Mutating a minibinder against a DUF2511 domain-containing protein

We start with a helical minibinder of 88 residues, which lays its first two helices and a later loop against a surface made largely of target loops. The target is a DUF2511 domain-containing protein from Chryseobacterium, possibly just one domain of it. Every structure and outcome here is a computed prediction, and none comes from an experiment.

The target sequence: MSCNSTEHKTLKFTKANYNGKWPFSVSQVEIYCSGYSQIYCKADNGKTYALNGSAKGASHNDPSISKVEEIWLDDPDWEGLKISYGDFITQGLILCENR

The starting design: SLAEKFERKLEEEEKVIKEDPEAAKRFLILLKNLLKKVKDKKKAKKIAEEFLKLLEEAVKYWKKIPNNYGYKEALKIVKKLKKILKNA

This is the structural model for those sequences.
């Protein structure tokens, strides 16, 4: 079984090995870049999420792409804010440059 | 201080805020509360100006991204923040 019909370079991050606050309710994500700087993550729950504005725009009518808010944890130190996943956007953009 | 903690959180969120107007909206809500609560109004205004500068850079970027659905929402946030800064 191929990992998907379109092969992407990915970066894997796990809660167990992550250096910092883990931002998601899932334990593992694979970050990839597609299209014009579109950053997605495939979570260990089998779902794929759009992480940045370009991905959200490209996928907003695509039912196979889920809303990141489904797994995006509240920051316990900041009522009303989420734990940053900005590092994943940064790493995803590097993948865009290296594909 | 609360202002210093908020400034650090803004720095942590910079990439997400620049890429997601909903994250920026959440920060705007907390910034309005910060401006009312802190004793050091000058520090709070400086943080608000940093946030505005970040959003203005992000808006220029979002305008150029194909299918960036959040561009109009980002413009609304910038306008609200400018109004807050004028009145603070």
């Amino acid at each position: 079984m191929s990992c998907n019909s379109t092969e992407h370079k990915t970066l894997k991050f796990t809660k167990a090995n992550y250096n910092g606050k883990w931002p998601f309710s899932v334990s593992q994500v694979e970050i990839y870049c597609s299209g014009y700087s579109q950053i997605y993550c495939k979570a260990d729950n089998g779902k794929t999420y759009a992480l940045n504005g370009s991905a959200k725009g490209a996928s907003h009518n695509d039912p196979s792409i889920s809303k990141v808010e489904e797994i995006w944890l509240d920051d316990p130190d900041w009522e009303g804010l989420k734990i940053s996943y900005g590092d994943f956007i940064t790493q995803g953009l590097i993948l865009c440059e290296n594909r | 201080s609360l202002a210093e903690k908020f400034e650090r959180k803004l720095e942590e969120e910079e990439k997400v805020i620049k890429e997601d107007p909903e994250a920026a909206k959440r920060f705007l809500i907390l910034l309005k509360n910060l401006l009312k609560k802190v004793k050091d109004k000058k520090k709070a205004k400086k943080i608000a100006e940093e946030f505005l500068k970040l959003l203005e850079e992000a808006v220029k970027y979002w305008k150029k991204i194909p299918n960036n659905y959040g561009y109009k929402e980002a413009l609304k946030i910038v306008k609200k923040l400018k109004k807050i800064l004028k009145n603070a």

Let's walk along the binder. In its first helix, Leu2, Lys5, Phe6 and Lys9 gather around target Trp78, Val16 rests on target Trp72 and Tyr85, and Glu19 reaches target Asn52 and Ile89. In its second helix, Arg26 pairs with target Glu69, while Phe27 and Leu30 cover target Leu81. Further along, the loop from Ile65 to Tyr69 lies near target Ser54 and Gly57. Each mutant is made from the best design so far and compared with it.

We begin with E12Y/E13M, which ranks far lower than the starting design. Binder Glu12 has a backbone hydrogen bond to target Ser84, and Glu13 only grazes the target. The mutant has no reliable predicted placement, so we cannot inspect its contacts. Trading charged side chains for greasier ones may suit this spot poorly, but we can't say which mutation matters.

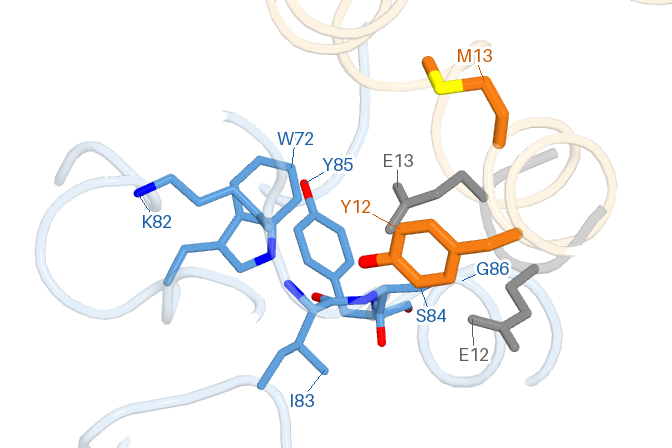
E12Y/E13M is laid onto the earlier design's pose near target Lys82, Ser84 and Tyr85, with old side chains gray, new ones orange and target residues blue. These views use one predicted model apiece and draw its polar contacts as dashes; the text goes by what most predictions agree on, which may be fewer bonds.

K18S/A23E ranks far higher and becomes the best design so far. Binder position 18 makes no lasting contact as either lysine or serine. At position 23, alanine hardly reaches target Trp72, whereas glutamate lies against Trp72 and Lys82 and hydrogen bonds to the Lys82 backbone. Elsewhere, binder Val16 picks up target Ser84, and binder Tyr61 gains a hydrogen bond to target Ser54. The reach and polar tip of Glu23 offer a plausible explanation, though neither mutation is tested alone. We carry both forward.

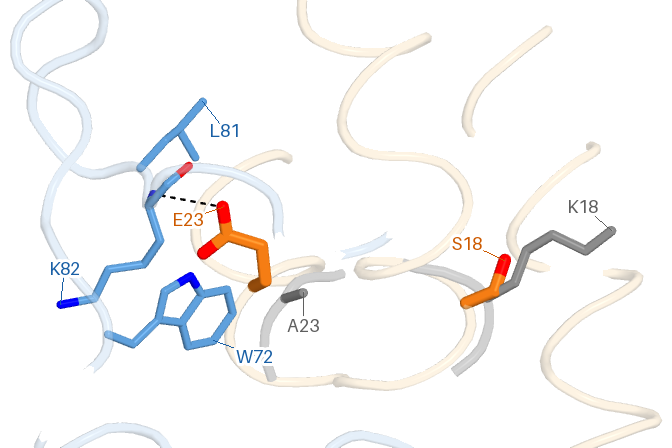
K18S/A23E is shown with target Trp72, Leu81 and Lys82.

With D20Y/P66Q, the design ranks far lower. Binder Asp20 forms a salt bridge with target Lys56 and touches Trp72, but sits close to the target's negative Glu69. Tyrosine gives up the bridge, spreads across these residues and hydrogen bonds to Glu69. Meanwhile, binder Gln66 loses the contact proline has with target Gly57 and Ala58, and its neighbours Ile65 and Asn67 lose contacts too. The disturbed loop may outweigh whatever tyrosine adds, or the ring itself may be a poor fit.

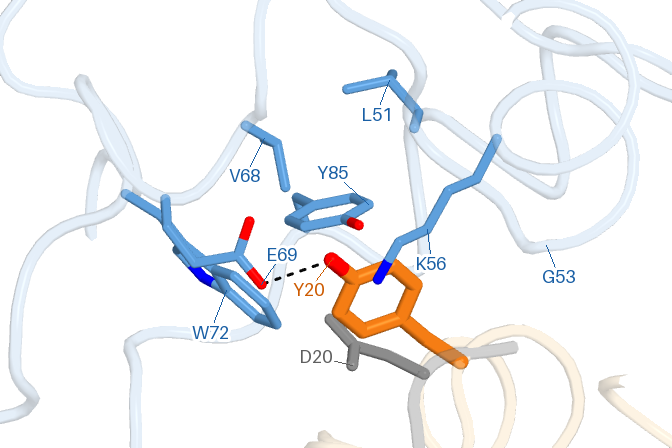
D20Y appears among target Lys56, Glu69 and Trp72.

E19D ranks lower. Binder Glu19 lies against target Asn52 and Ile89 and hydrogen bonds to the backbone of Gly53. Aspartate keeps the charge and that bond, but it is a carbon shorter and no longer reaches Ile89. Binder Tyr61 also loses its hydrogen bonding to target Ser54. This suggests that length matters here even when the charge stays the same.

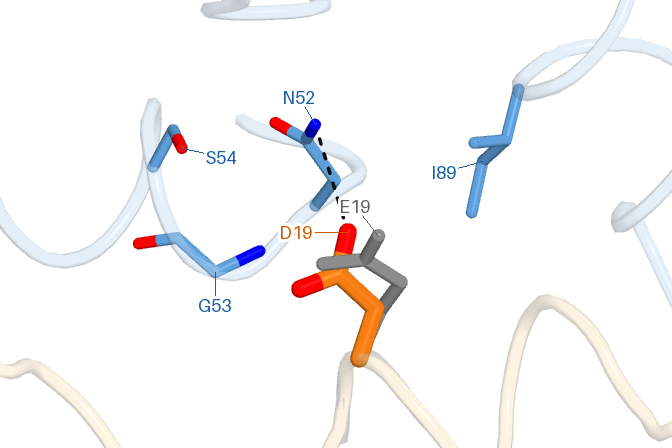
E19D is seen beside target Asn52, Gly53 and Ile89.

Next comes V38S, and it ranks lower. Neither side chain at this binder loop position keeps in touch with the target, so direct contacts don't explain the result. Binder Tyr61 and Ile65 lose interactions with target Ser54 and Gly53, which could reflect an indirect effect on the binder's shape.

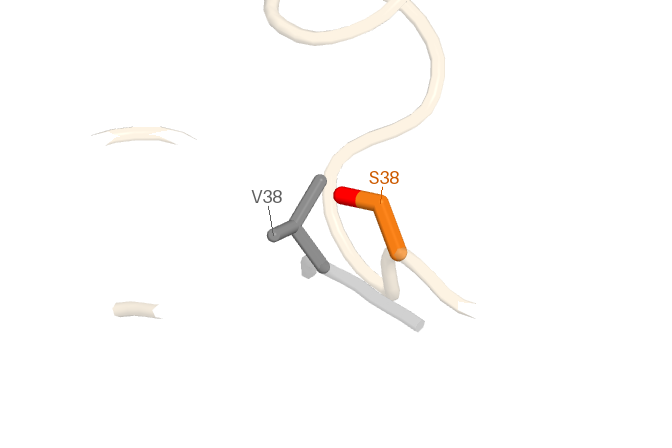
V38S is shown with no target residue near enough to draw.

The F27T mutant ranks far lower. Binder Phe27 sets its ring against target Leu81, and the small, polar threonine makes no sustained contact. Several contacts from the first helix rearrange as well. The likely lesson is that this leucine needs a sizeable hydrophobic partner to shield it from water.

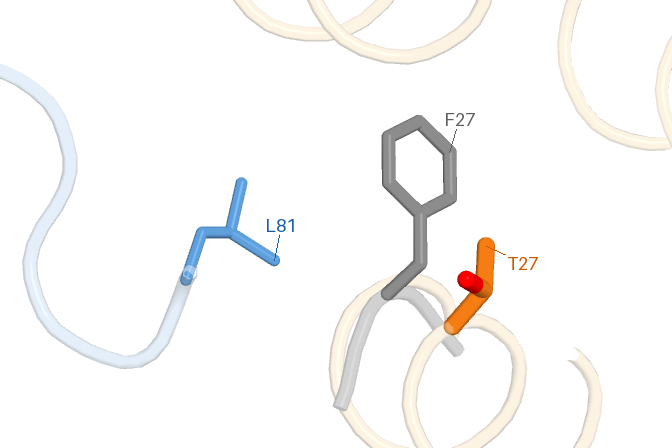
F27T is drawn with target Leu81.

D20T ranks higher. Threonine at binder position 20 stays against target Trp72, while dropping both the salt bridge with target Lys56 and the like-charge approach to target Glu69. Perhaps relief from that repulsion is worth more than the bridge. Tyrosine removes the charge too, but it is much bulkier and came with a second mutation. The best design so far now carries K18S/D20T/A23E.

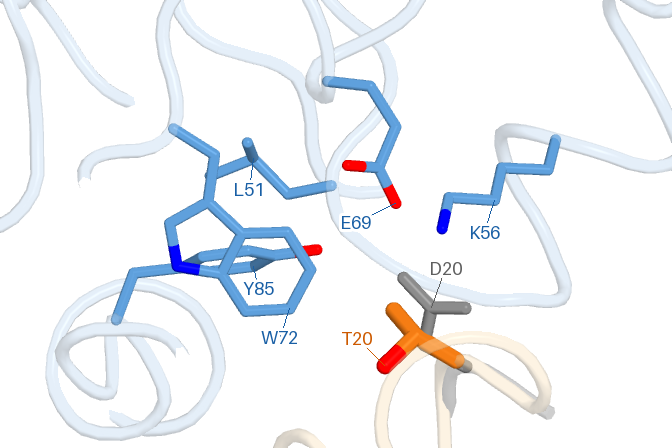
D20T is shown near target Lys56, Glu69 and Trp72.

Against that design, N67K ranks far lower. Binder Asn67 only brushes target Gly57 and His60, and lysine finds no stable partner. That small local change hardly explains the drop. However, binder Glu19 and Tyr61 lose hydrogen bonds to target Gly53 and Ser54, so this loop residue may help position the surrounding interface.

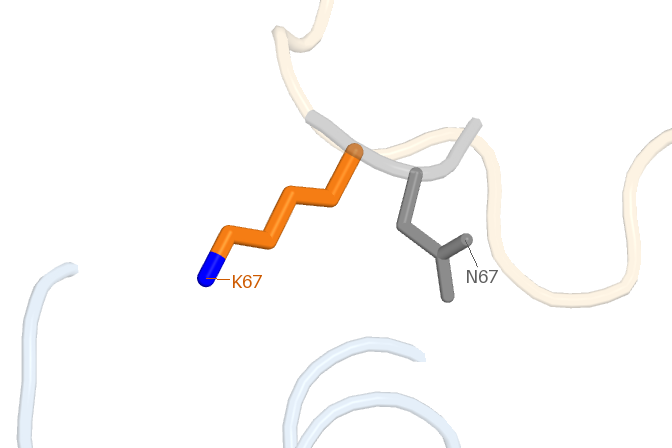
N67K is shown with the old binder laid onto the new pose and no target residue close enough to draw.

K9E ranks far lower. Binder Lys9 uses both parts of its chemistry: a charged tip and a long hydrocarbon stem. It forms a salt bridge with target Asp75, hydrogen bonds to the backbone of target Lys82, and lies along target Trp78 and Leu81. With glutamate, no dependable bound arrangement emerges. Putting a negative charge opposite Asp75 probably turns attraction into repulsion.

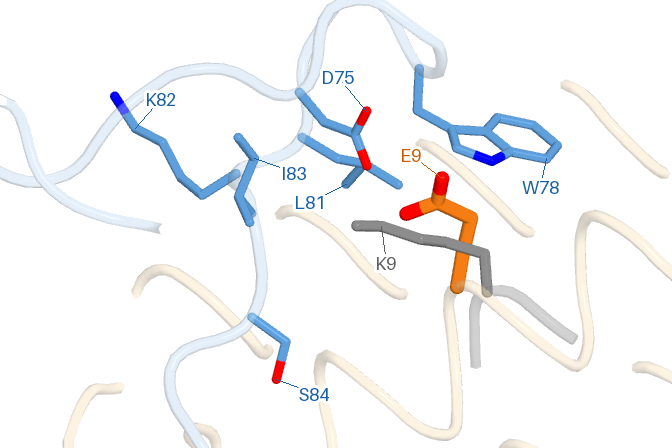
K9E is laid onto the earlier design's pose beside target Asp75, Trp78, Leu81 and Lys82.

For V16G/I17Y, the ranking is far lower. Binder Val16 nestles against target Trp72, Ser84 and Tyr85, while glycine merely skims Gly86. Binder position 17 has no persistent target contact before or after. The binder shifts, and its Glu23 comes off target Trp72. This pair alone cannot tell us how much each mutation contributes.

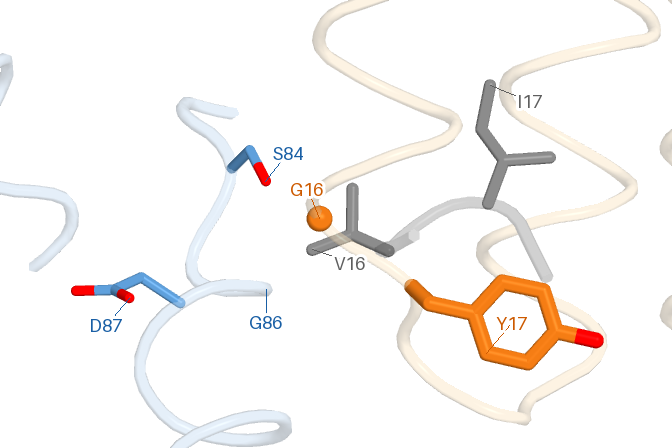
V16G/I17Y appears near target Ser84, Gly86 and Asp87, with the old binder laid onto the new pose.

V16G by itself also ranks far lower, so losing the valine is enough for a large drop. Glycine makes only glancing contact with target Gly86 and Ile89, and binder Glu19 and Glu23 lose their hydrogen bonds to the target backbone. Removing the side chain probably leaves a hollow in the interface, and glycine's flexibility may also loosen the helix.

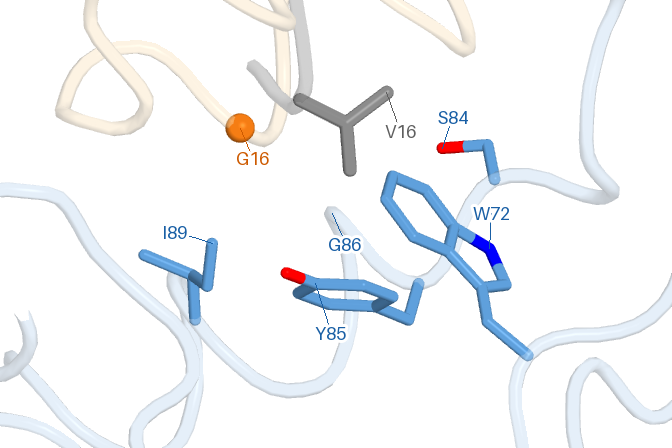
V16G is seen with target Trp72, Ser84, Tyr85 and Gly86.

The combination V16G/N33E ranks far lower as well. Binder position 33 has no regular target partner in either form, and glycine again gives up the valine's packing. The binder shifts, with its Lys15 and Glu19 leaving target Ile89. Whatever N33E does alone, it doesn't make up for V16G.

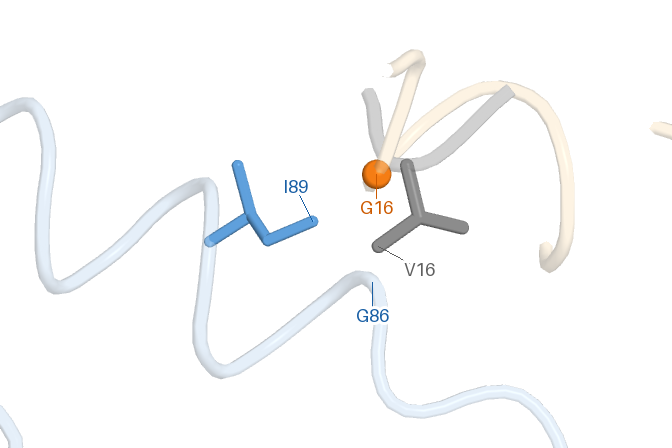
V16G is drawn beside target Gly86 and Ile89, with the old binder laid onto the new pose.

E19Q/P66L ranks far lower. Like the glutamate, binder Gln19 touches target Ile89 and bonds to Gly53, here backbone to backbone, but it leaves Asn52. Binder position 66 is marginal to the interface as proline or leucine. The pose changes, and binder Lys9 loses its hold on target Asp75, Leu81 and Lys82. That distant loss may explain the drop, though we can't assign it to either mutation.

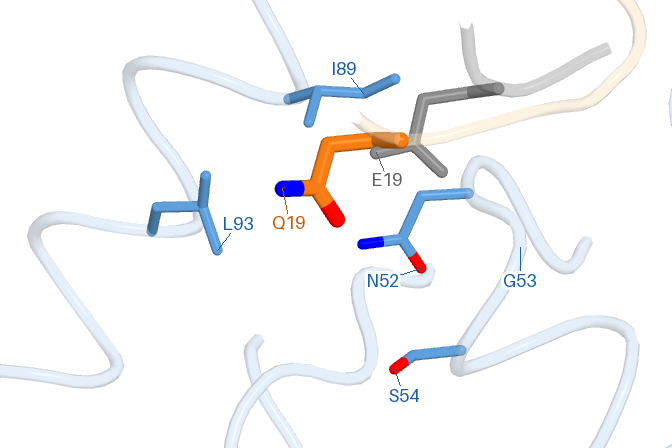
E19Q is shown with target Asn52, Gly53 and Ile89.

On its own, I17Y ranks far lower. Binder Ile17 has no consistent target contact, and the mutant cannot be placed with confidence, so the contacts offer no explanation. One possibility is that the larger ring disrupts packing within the binder.

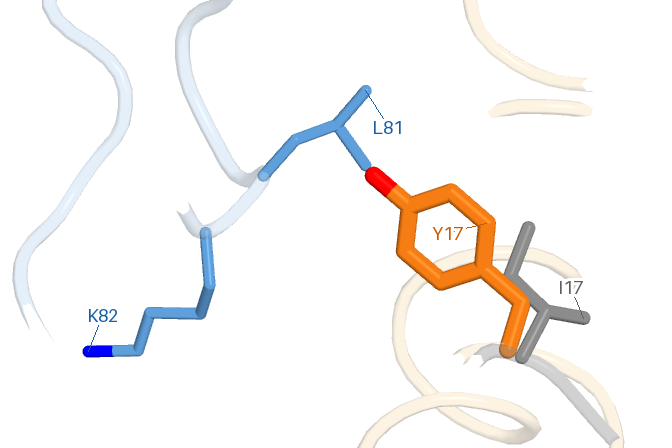
I17Y appears with target Leu81 and Lys82.

We turn to E23V/R26Q, which ranks far lower. Binder Val23 still touches target Trp72, but loses the glutamate's packing and hydrogen bond with target Lys82. Binder Gln26 gives up the arginine's salt bridge with target Glu69 and only skirts the target loop from Gly80 to Lys82. Each mutation removes a polar interaction, and either or both could be responsible.

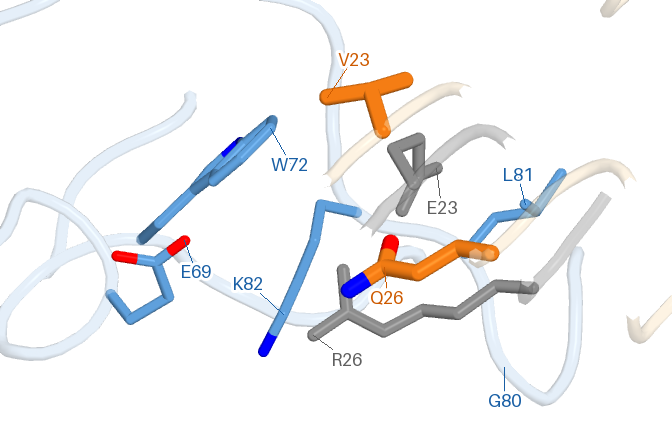
E23V/R26Q is drawn among target Glu69, Trp72 and Lys82.

E23Q/Y69E also ranks far lower. Binder Gln23 preserves the glutamate's contacts with target Trp72 and Lys82, including hydrogen bonding to the backbone. Binder Tyr69 rests on target Lys56 and Gly57, and its replacement doesn't engage them, despite having a charge opposite to the lysine's. Losing the ring is a plausible cost. But binder Lys9 and Glu12 also lose hydrogen bonds, so we cannot call E23Q harmless.

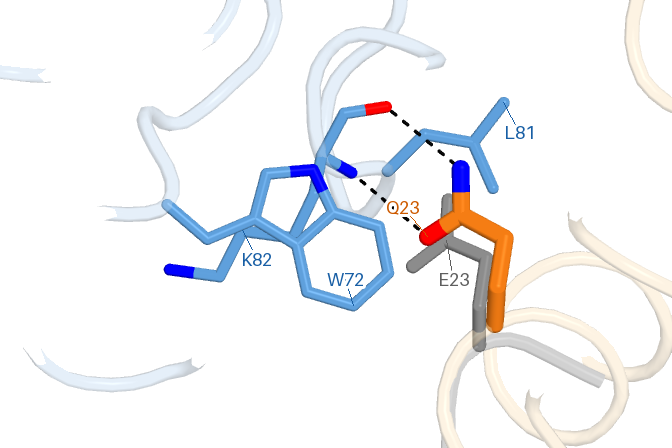
E23Q is seen beside target Trp72, Leu81 and Lys82.

With K9R/L30Q, the mutant ranks far lower. Binder Arg9 keeps the salt bridge with target Asp75 and the bond to the Lys82 backbone, but no longer lies on Trp78. Binder Gln30 touches target Leu81, as leucine does, and adds packing and a hydrogen bond with Trp78. So much survives that the contacts don't readily explain the size of the drop. Burying a polar amide may be costly, or arginine may fit less neatly than lysine.

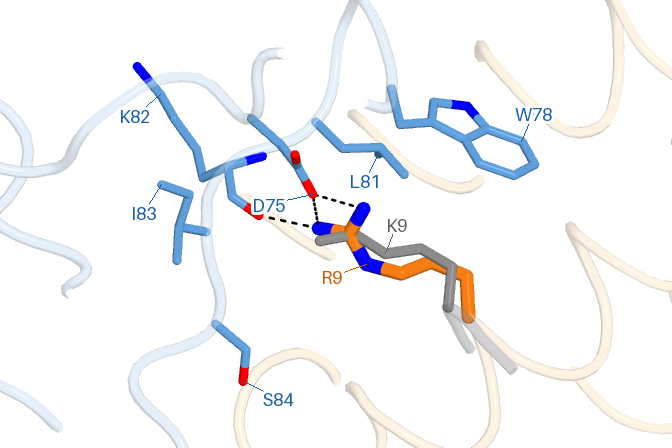
K9R is shown with target Asp75, Trp78, Leu81 and Lys82.

F6R ranks far lower. Binder Phe6 sits against target Trp78, and with arginine there the prediction settles on no trustworthy pose. A flexible, charged side chain is presumably a poor substitute for an aromatic ring in this hydrophobic cluster.

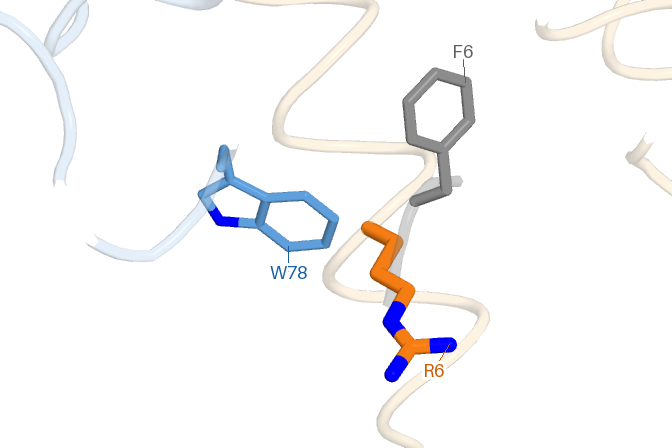
F6R is drawn next to target Trp78.

The best design overall is therefore K18S/D20T/A23E. It ranks far higher than the starting design, and its interface is predicted with confidence.

Its sequence: SLAEKFERKLEEEEKVISETPEEAKRFLILLKNLLKKVKDKKKAKKIAEEFLKLLEEAVKYWKKIPNNYGYKEALKIVKKLKKILKNA

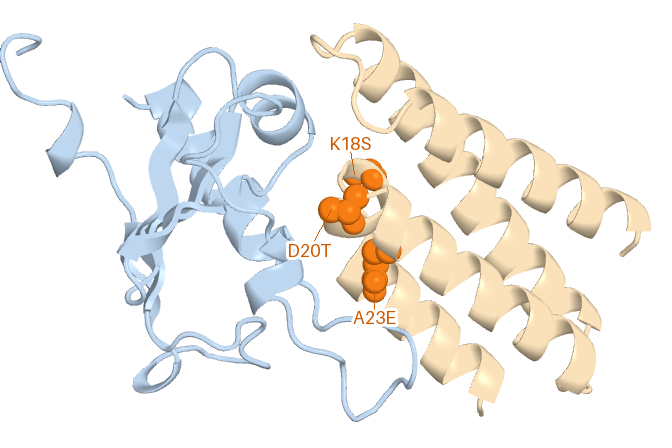
The final complex has the target in pale blue and the binder in pale orange, with the side chains changed by K18S/D20T/A23E as orange spheres.

So what does this target want from a binder? The predictions favor hydrophobic cover for its loop residues: an aromatic ring at binder position 6 for target Trp78, a large nonpolar side chain at 27, probably helped by Leu30, for target Leu81, and valine at 16 for target Trp72 and Tyr85.

Around that cover, they favor long polar side chains that both pack and bond. Binder Lys9 meets target Asp75, and binder Glu19 reaches target Gly53 and Ile89. On the less certain evidence of paired mutations, binder Glu23 suits target Trp72 and the Lys82 backbone, binder Arg26 suits target Glu69, and binder Tyr69 suits target Lys56 and Gly57. At binder position 20, small, neutral threonine is preferred to aspartate.

The predictions argue against a negative charge at binder position 9 or 20, a positive one in place of Phe6, and shorter side chains at 16, 19 or 27. They also favor keeping binder Ile17, Val38 and Asn67, a reminder that a residue with little or no target contact can still matter to predicted binding.